Minibinder substitutions against a YbgC/FadM family acyl-CoA thioesterase

Target, from Pseudomonadota (possibly a single domain): MNTEIKVYYEDTDASERVYYANYLKFLERGRTDYLYNLGFTHKNILAKYKFYFVVKNCKIDYIKPAYFEDTLKITTKIINISKVKILFHQQIKKKEELLVDSEILITPVFFNGKIAKIPNEMLEKFST

Starting binder, 63 residues: SASFFSSNSSMRIEIYIIIEGGKMYLYIKSSSDKNNQKAKEDFGKVLKELQERKGFKVEIIVL

In silico complex, binder last:
Amino acid sequence: MNTEIKVYYEDTDASERVYYANYLKFLERGRTDYLYNLGFTHKNILAKYKFYFVVKNCKIDYIKPAYFEDTLKITTKIINISKVKILFHQQIKKKEELLVDSEILITPVFFNGKIAKIPNEMLEKFST
Amino acid sequence: SASFFSSNSSMRIEIYIIIEGGKMYLYIKSSSDKNNQKAKEDFGKVLKELQERKGFKVEIIVL
Repeated sequence: MNTEIKVYYEDTDASERVYYANYLKFLERGRTDYLYNLGFTHKNILAKYKFYFVVKNCKIDYIKPAYFEDTLKITTKIINISKVKILFHQQIKKKEELLVDSEILITPVFFNGKIAKIPNEMLEKFST
Repeated sequence: SASFFSSNSSMRIEIYIIIEGGKMYLYIKSSSDKNNQKAKEDFGKVLKELQERKGFKVEIIVL
């Protein structure tokens, strides 16, 4: 799954580089687009299954910075999935240049913070 | 894993998040010591904002 992001002033510091933590926002959009492409929304998942996906672990390699008005391509792939976790491999590129390389682990949780299980019907869609 | 991280990267960040009872506990590892406290605070703010937009209340405790 590919997501296109334009870098605006709000994403950058005084040197016009994207703040390291703001890359998390770009990566989150990539994962959200992945869900949309499978016919899911965060609202529909919550309404039907009563859980949210939350980040549990991030491993992020910052190779080169992105700058104000750059156009970025976020690639999003599933490495591993179970009833209780989804491990994504996500990359951020400018043209053909790799800027960020990451592994993002998400887990389903109920409002009380207890771990939920991803329904089989949902797991089947992620496995295609 | 080693396959996802380039040997010539300028900085590597690893975040571990433990979620229990609606609280989020952050551990941040970096290749640079000067990123420790401010990086933890900045990542915590972004992660909290992203989770709370989904209607999930999260408390961030930087360890």

The site combined a helical face of the target (Y20, A21, L24, K25, E28, R31), a strand running from Y52 to Y62, and a neighboring stretch from T107 to G113. The starting binder paired its first strand with target K56 to Y62 through backbone hydrogen bonds. Its second helix lay against the helical face, and its loop residue F56 rested on target Y52, V109 and F111.

Nothing was measured: all structures and effects on binding were predicted by a model. Substitutions refer to the binder. Each mutant was made from, and compared with, the baseline, meaning the best design up to that point.

1. Relative to the starting baseline, L50W with V58A seemed to leave predicted complex formation unaffected. L50 had touched target E28, and the larger tryptophan also covered L24 and K25, but binder V46 lost target A21. Position 58 had no lasting contact with either side chain. Neither substitution was kept.

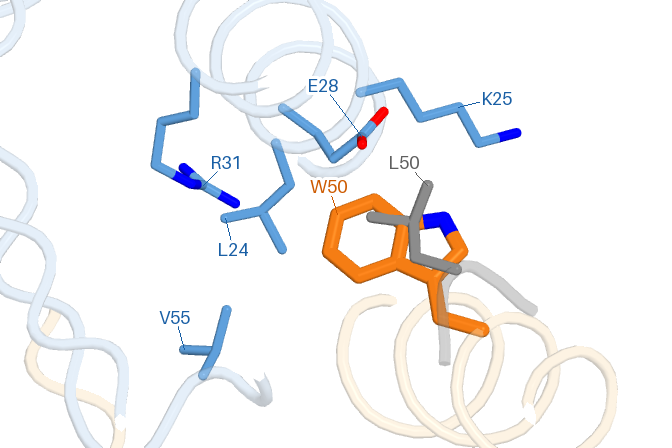
L50W beside target L24, K25, E28, R31 and V55, with the old side chain gray, the new one orange and target residues blue. These views use one predicted model apiece and draw its polar contacts as dashes; the discussion ignores those that don't recur across predictions.

2. The pair F43I and G55A roughly matched the baseline in the prediction. Isoleucine met the same target residues as phenylalanine (Y20, A21, L24 and Y62), suggesting that the aromatic ring was dispensable. A55 settled against target F111, while binder F56 lost that contact. The baseline stayed as it was.

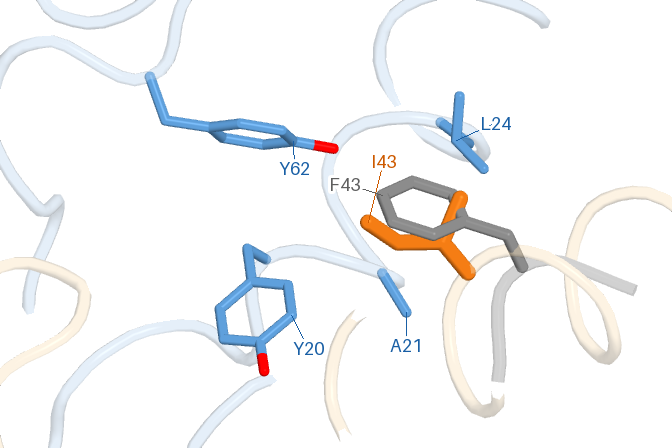
F43I with target Y20, A21, L24 and Y62.

3. With E14Q and L50K, predicted binding worsened, and the pair was dropped. E14 had lain against target K59 and L50 against target E28, but the mutant could not be placed reliably, so its contacts were unknown. Removing an acid beside a lysine may have hurt, as may putting a charge near target K25. The two effects could not be separated.

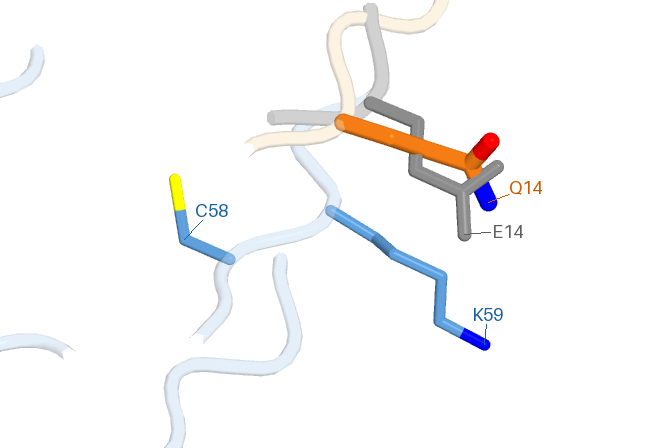
E14Q with target C58 and K59.

4. Introduced together, R12M and V46D were a predicted setback and were discarded. R12 had only grazed target I60 and D61, whereas V46 had nestled among target A21, L24 and K25. The mutant's pose was too uncertain to read. Burying an aspartate in a largely nonpolar contact was a plausible cost, though R12M may have contributed.

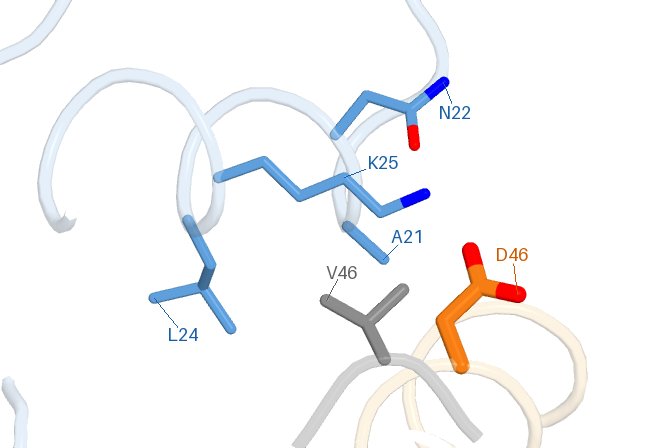
V46D with target A21, N22, L24 and K25.

5. E14T appeared to make little difference to modelled complex formation and was not adopted. Glutamate had rested on target K59, while the shorter threonine only brushed N57, C58 and K59. Binder S10 and M11 also lost contacts with target Y62. An acid at position 14 therefore seemed unnecessary.

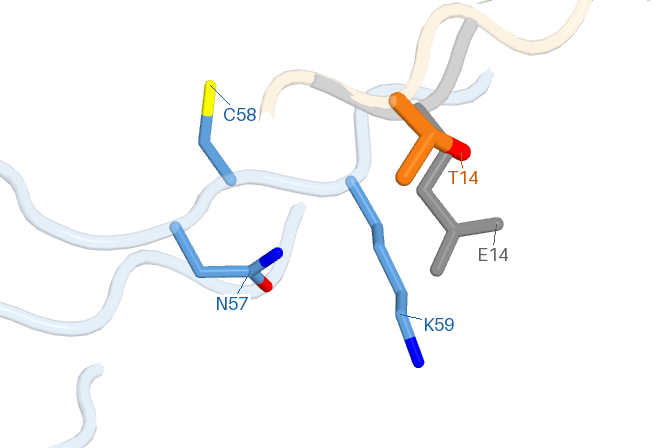
E14T with target N57, C58 and K59.

6. Y16N was predicted to outperform the baseline and replaced it. Tyrosine had hardly reached target K56 and N57, whereas asparagine hydrogen-bonded to N57. Binder E14 also bonded to N57, and binder L50 gained target L24 and K25. A short amide probably suited this polar spot along the paired strands better than a bulky ring.

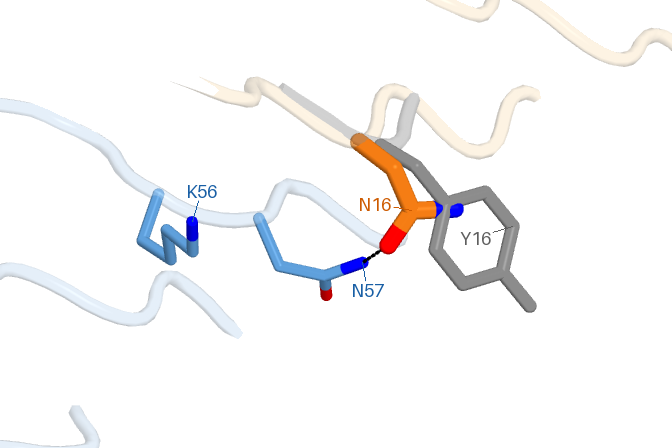
Y16N with target K56 and N57.

7. For S10R, predicted binding held. Arginine preserved the backbone pairing with target Y62, but lacked serine's additional hydrogen bond to that backbone and brought positive charge near target R17. Binder S6 picked up target I63, while binder F56 lost target F111. The Y16N design remained the baseline.

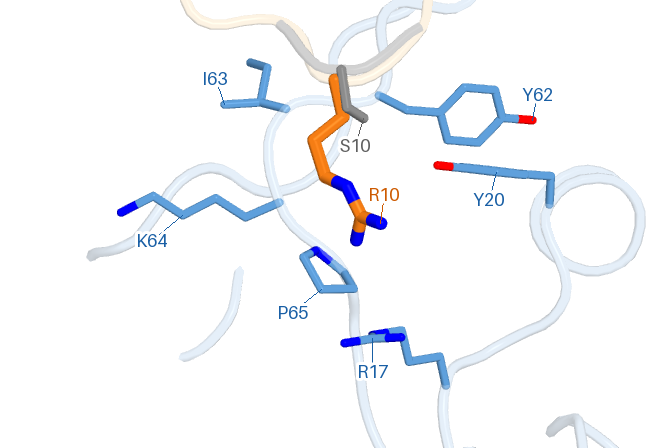
S10R with target R17, Y20, Y62, I63, K64 and P65.

8. F5Q was a neutral change in the model and was not kept. In the baseline, this first-helix phenylalanine only skimmed target R17, and glutamine found no stable partner, so there was probably little to lose. A new salt bridge between binder K54 and target E28 brought no overall gain.

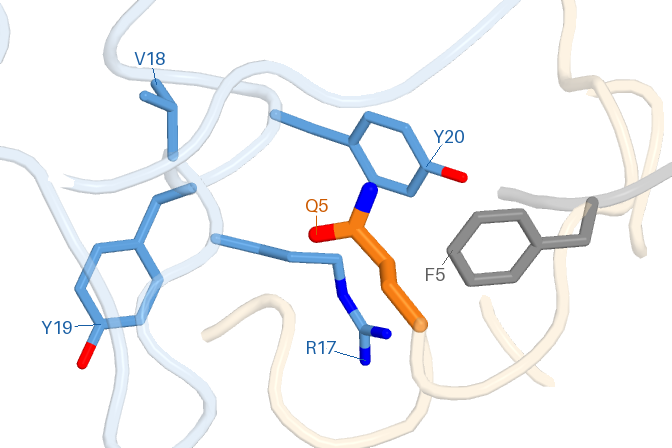
F5Q, with the old binder laid onto the new pose, and target R17, V18, Y19 and Y20.

9. Q51W seemed to disfavor modelled complex formation strongly and was discarded. Glutamine had sat on target V54, and tryptophan lay on V55 instead. Along the same helix, binder V46 and L50 lost target L24, and binder E49 lost its salt bridge to target K25. The large ring may have pushed the helix off its seat.

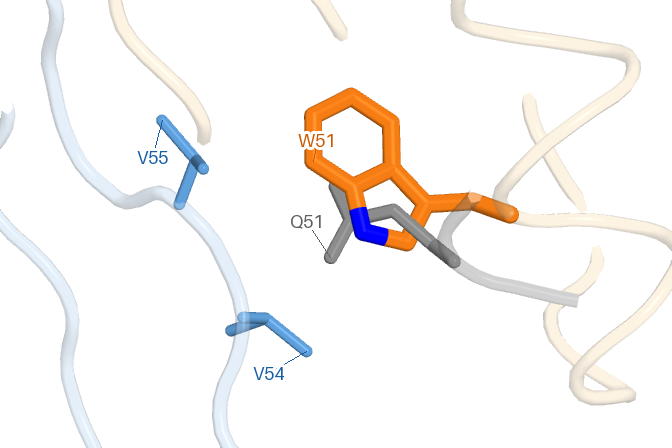
Q51W with target V54 and V55.

10. N8G with F43S outperformed the baseline in the prediction, and both were carried forward. Position 8 made no persistent contact before or after. F43 had covered target Y20, A21, L24 and Y62, while serine touched only A21. Binder A39 gained target Y20, but binder L47 and L50 lost target L24, and the E49 salt bridge disappeared. These contacts did not explain the gain, and neither substitution was tested alone.

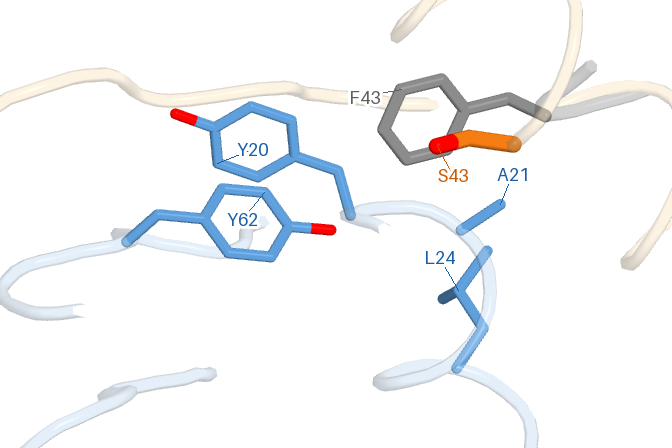
F43S with target Y20, A21, L24 and Y62.

11. With S9T and I15V, computed binding held, so the baseline was unchanged. Threonine, like serine, was only marginally in touch with target Y62 and I63. Valine retained isoleucine's backbone bonds to target N57 and C58 and its packing against C58. Both are branched, strand-favoring residues, which probably made them interchangeable here.

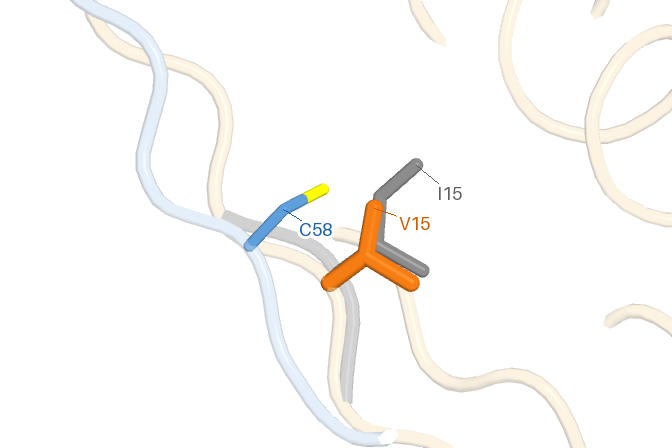
I15V with target C58.

12. Together, I17W and A39M were a large predicted setback and were dropped. I17 had contacted target V55 and K56. Tryptophan kept the backbone bonds to K56 and spread onto V54, T107 and V109, while M39 touched target Y20 as alanine had. However, binder M11 lost target Y20 and Y62, and binder E14 lost its bond to target N57. Added bulk at either position may have strained the fit along the strand.

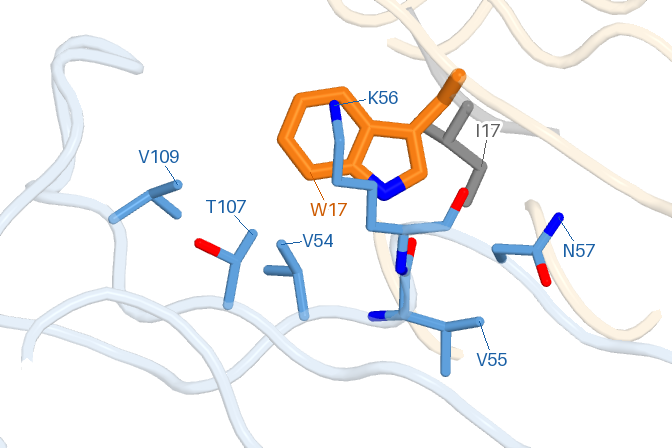
I17W with target V54, V55, K56, N57, T107 and V109.

13. S10M with D42F appeared to leave predicted complex formation unchanged. Serine had hydrogen-bonded to the backbone of target Y62. Methionine bonded there through its own backbone and lay across target Y20, I63, K64 and P65. F42, like the aspartate, scarcely met target A21. The extra nonpolar surface brought no evident benefit, and neither substitution was kept.

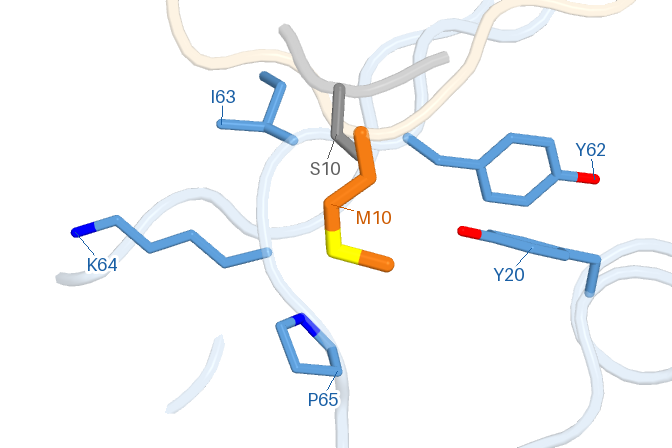
S10M with target Y20, Y62, I63, K64 and P65.

14. S7P was predicted to match the baseline and was not retained. Neither residue held a contact with the target from this loop position. Binder F4 gained target I79 and H89, and binder F5 gained target K59, suggesting that the first helix could shift with little consequence.

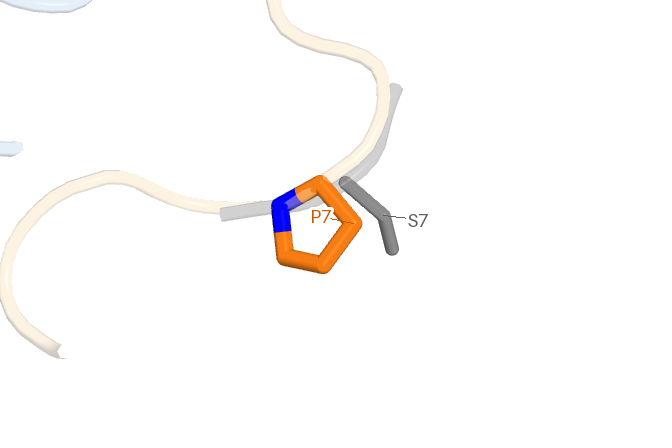
S7P, with no target residue close enough to be drawn.

15. With L50W alone, predicted binding improved, giving a new baseline. Leucine had reached only target E28, while tryptophan spanned L24, K25 and E28, although binder V46 lost target A21 and binder F56 lost target V54. The broad ring probably suited the leucine and the aliphatic stems of the charged residues. Mutant 1 had shown the same ring contacts without a gain, so either V58A offset the benefit or it depended on the substitutions adopted since.

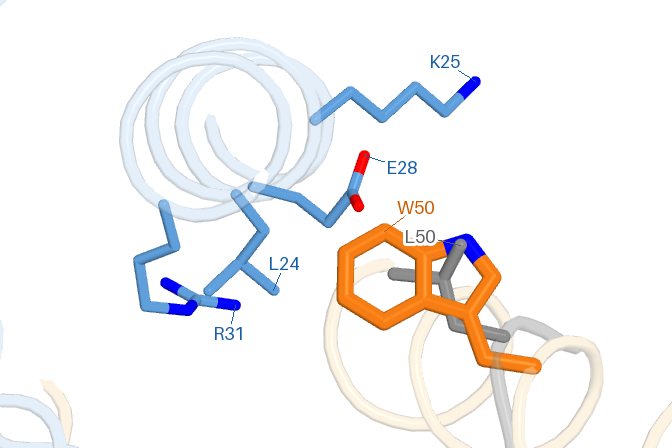
L50W with target L24, K25, E28 and R31.

16. F56Y was neutral for predicted binding and was not adopted. Phenylalanine had rested on target V109 and F111. Tyrosine lay against target Y52 and V109 and hydrogen-bonded to the backbone of V109 and F110. The new bonds may only have repaid the cost of taking a hydroxyl out of water.

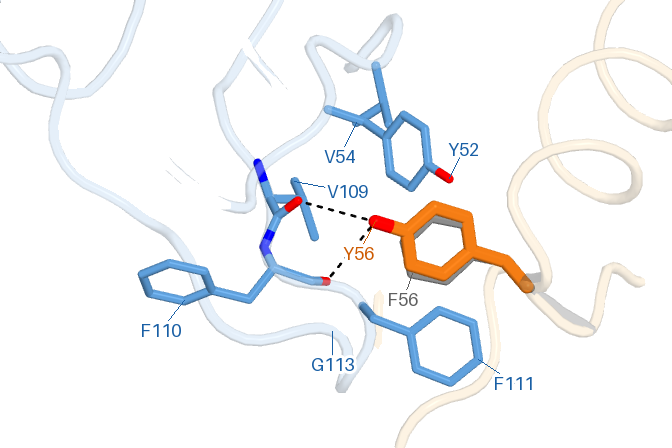
F56Y with target Y52, V54, V109, F110, F111 and G113.

17. R12K with I17V seemed to favor modelled complex formation, and both entered the baseline. Arginine had been at the fringe of target I60 and D61, whereas lysine lay against D61 and formed a salt bridge. Valine kept the backbone bonds and packing with target K56 but gave up V55, and binder F56 gained target G113. The salt bridge was a plausible cause, though the smaller valine may also have helped.

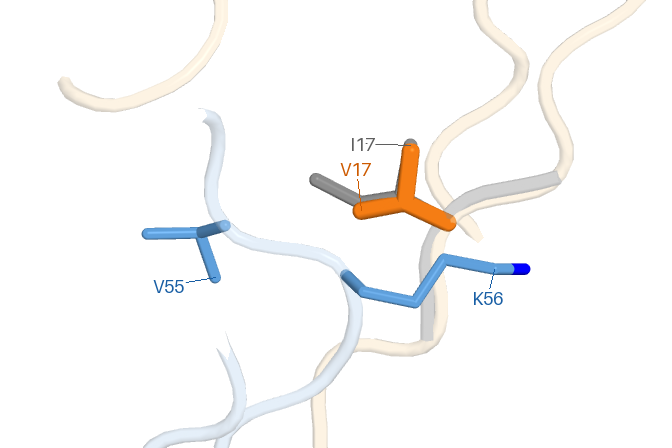
I17V with target V55 and K56.

18. V17T with I18V roughly matched the baseline in the prediction and was not kept. Threonine, close to valine in shape, preserved the contacts with target K56 and added a hydrogen bond to the backbone of V55. Position 18 stayed at the edge of target K56, and binder F56 lost target G113. Size may have mattered more than polarity at position 17.

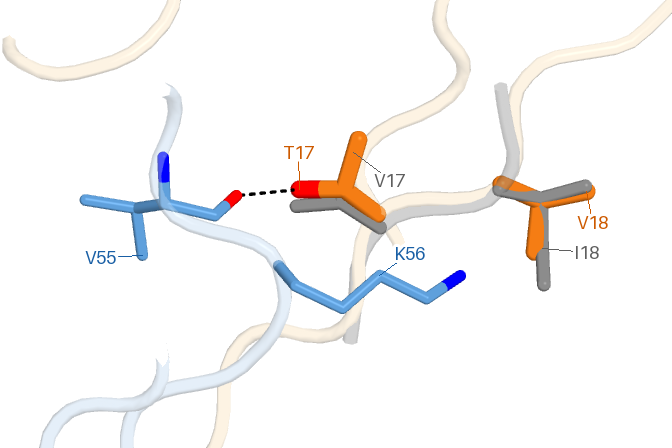
V17T and I18V with target V55 and K56.

The best design overall was mutant 17, carrying N8G, R12K, Y16N, I17V, F43S and L50W. It was predicted to bind far better than the start, and its modelled interface was confident.

Final binder: SASFFSSGSSMKIEINVIIEGGKMYLYIKSSSDKNNQKAKEDSGKVLKEWQERKGFKVEIIVL

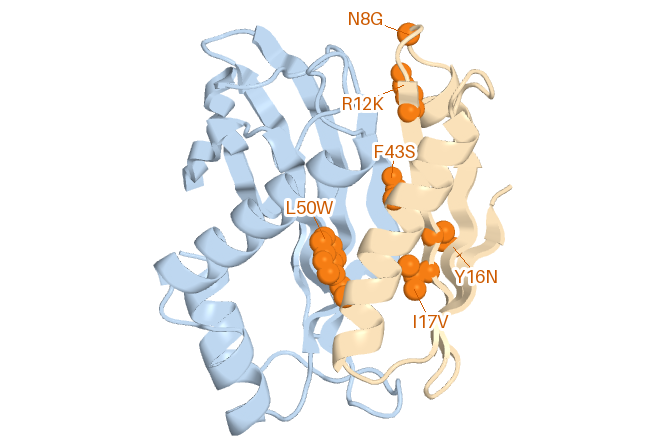
The whole final complex, with the target pale blue, the binder pale orange and side chains that differ from the start shown as orange spheres.

The predictions favored a binder that paired a strand with the target's, through backbone bonds from binder positions 11, 13, 15 and 17 to target Y62, I60, C58 and K56. Nonpolar M11, I13 and I15 covered target Y20, Y62 and C58, while position 17 accepted compact, branched side chains. Between them, polar residues matched polar partners: asparagine at 16 for target N57 and, with less certain credit, lysine at 12 for target D61.

On the second helix, the favored arrangement was nonpolar V46 and L47 against target L24, tryptophan at 50 across target L24, K25 and E28, and glutamine at 51 on target V54. Position 43 did not need a large side chain. Either phenylalanine or tyrosine served at 56, beside target V109, and substitutions in the first helix and following loop mostly made little difference.

The clearest thing to avoid was tryptophan at 51. The predictions also argued against added bulk at 17 and 39, and against charge at 46 or 50, although those warnings came from paired substitutions. Extra contacts at one position were no guarantee of better predicted binding, especially when the strand or helix lost contacts elsewhere.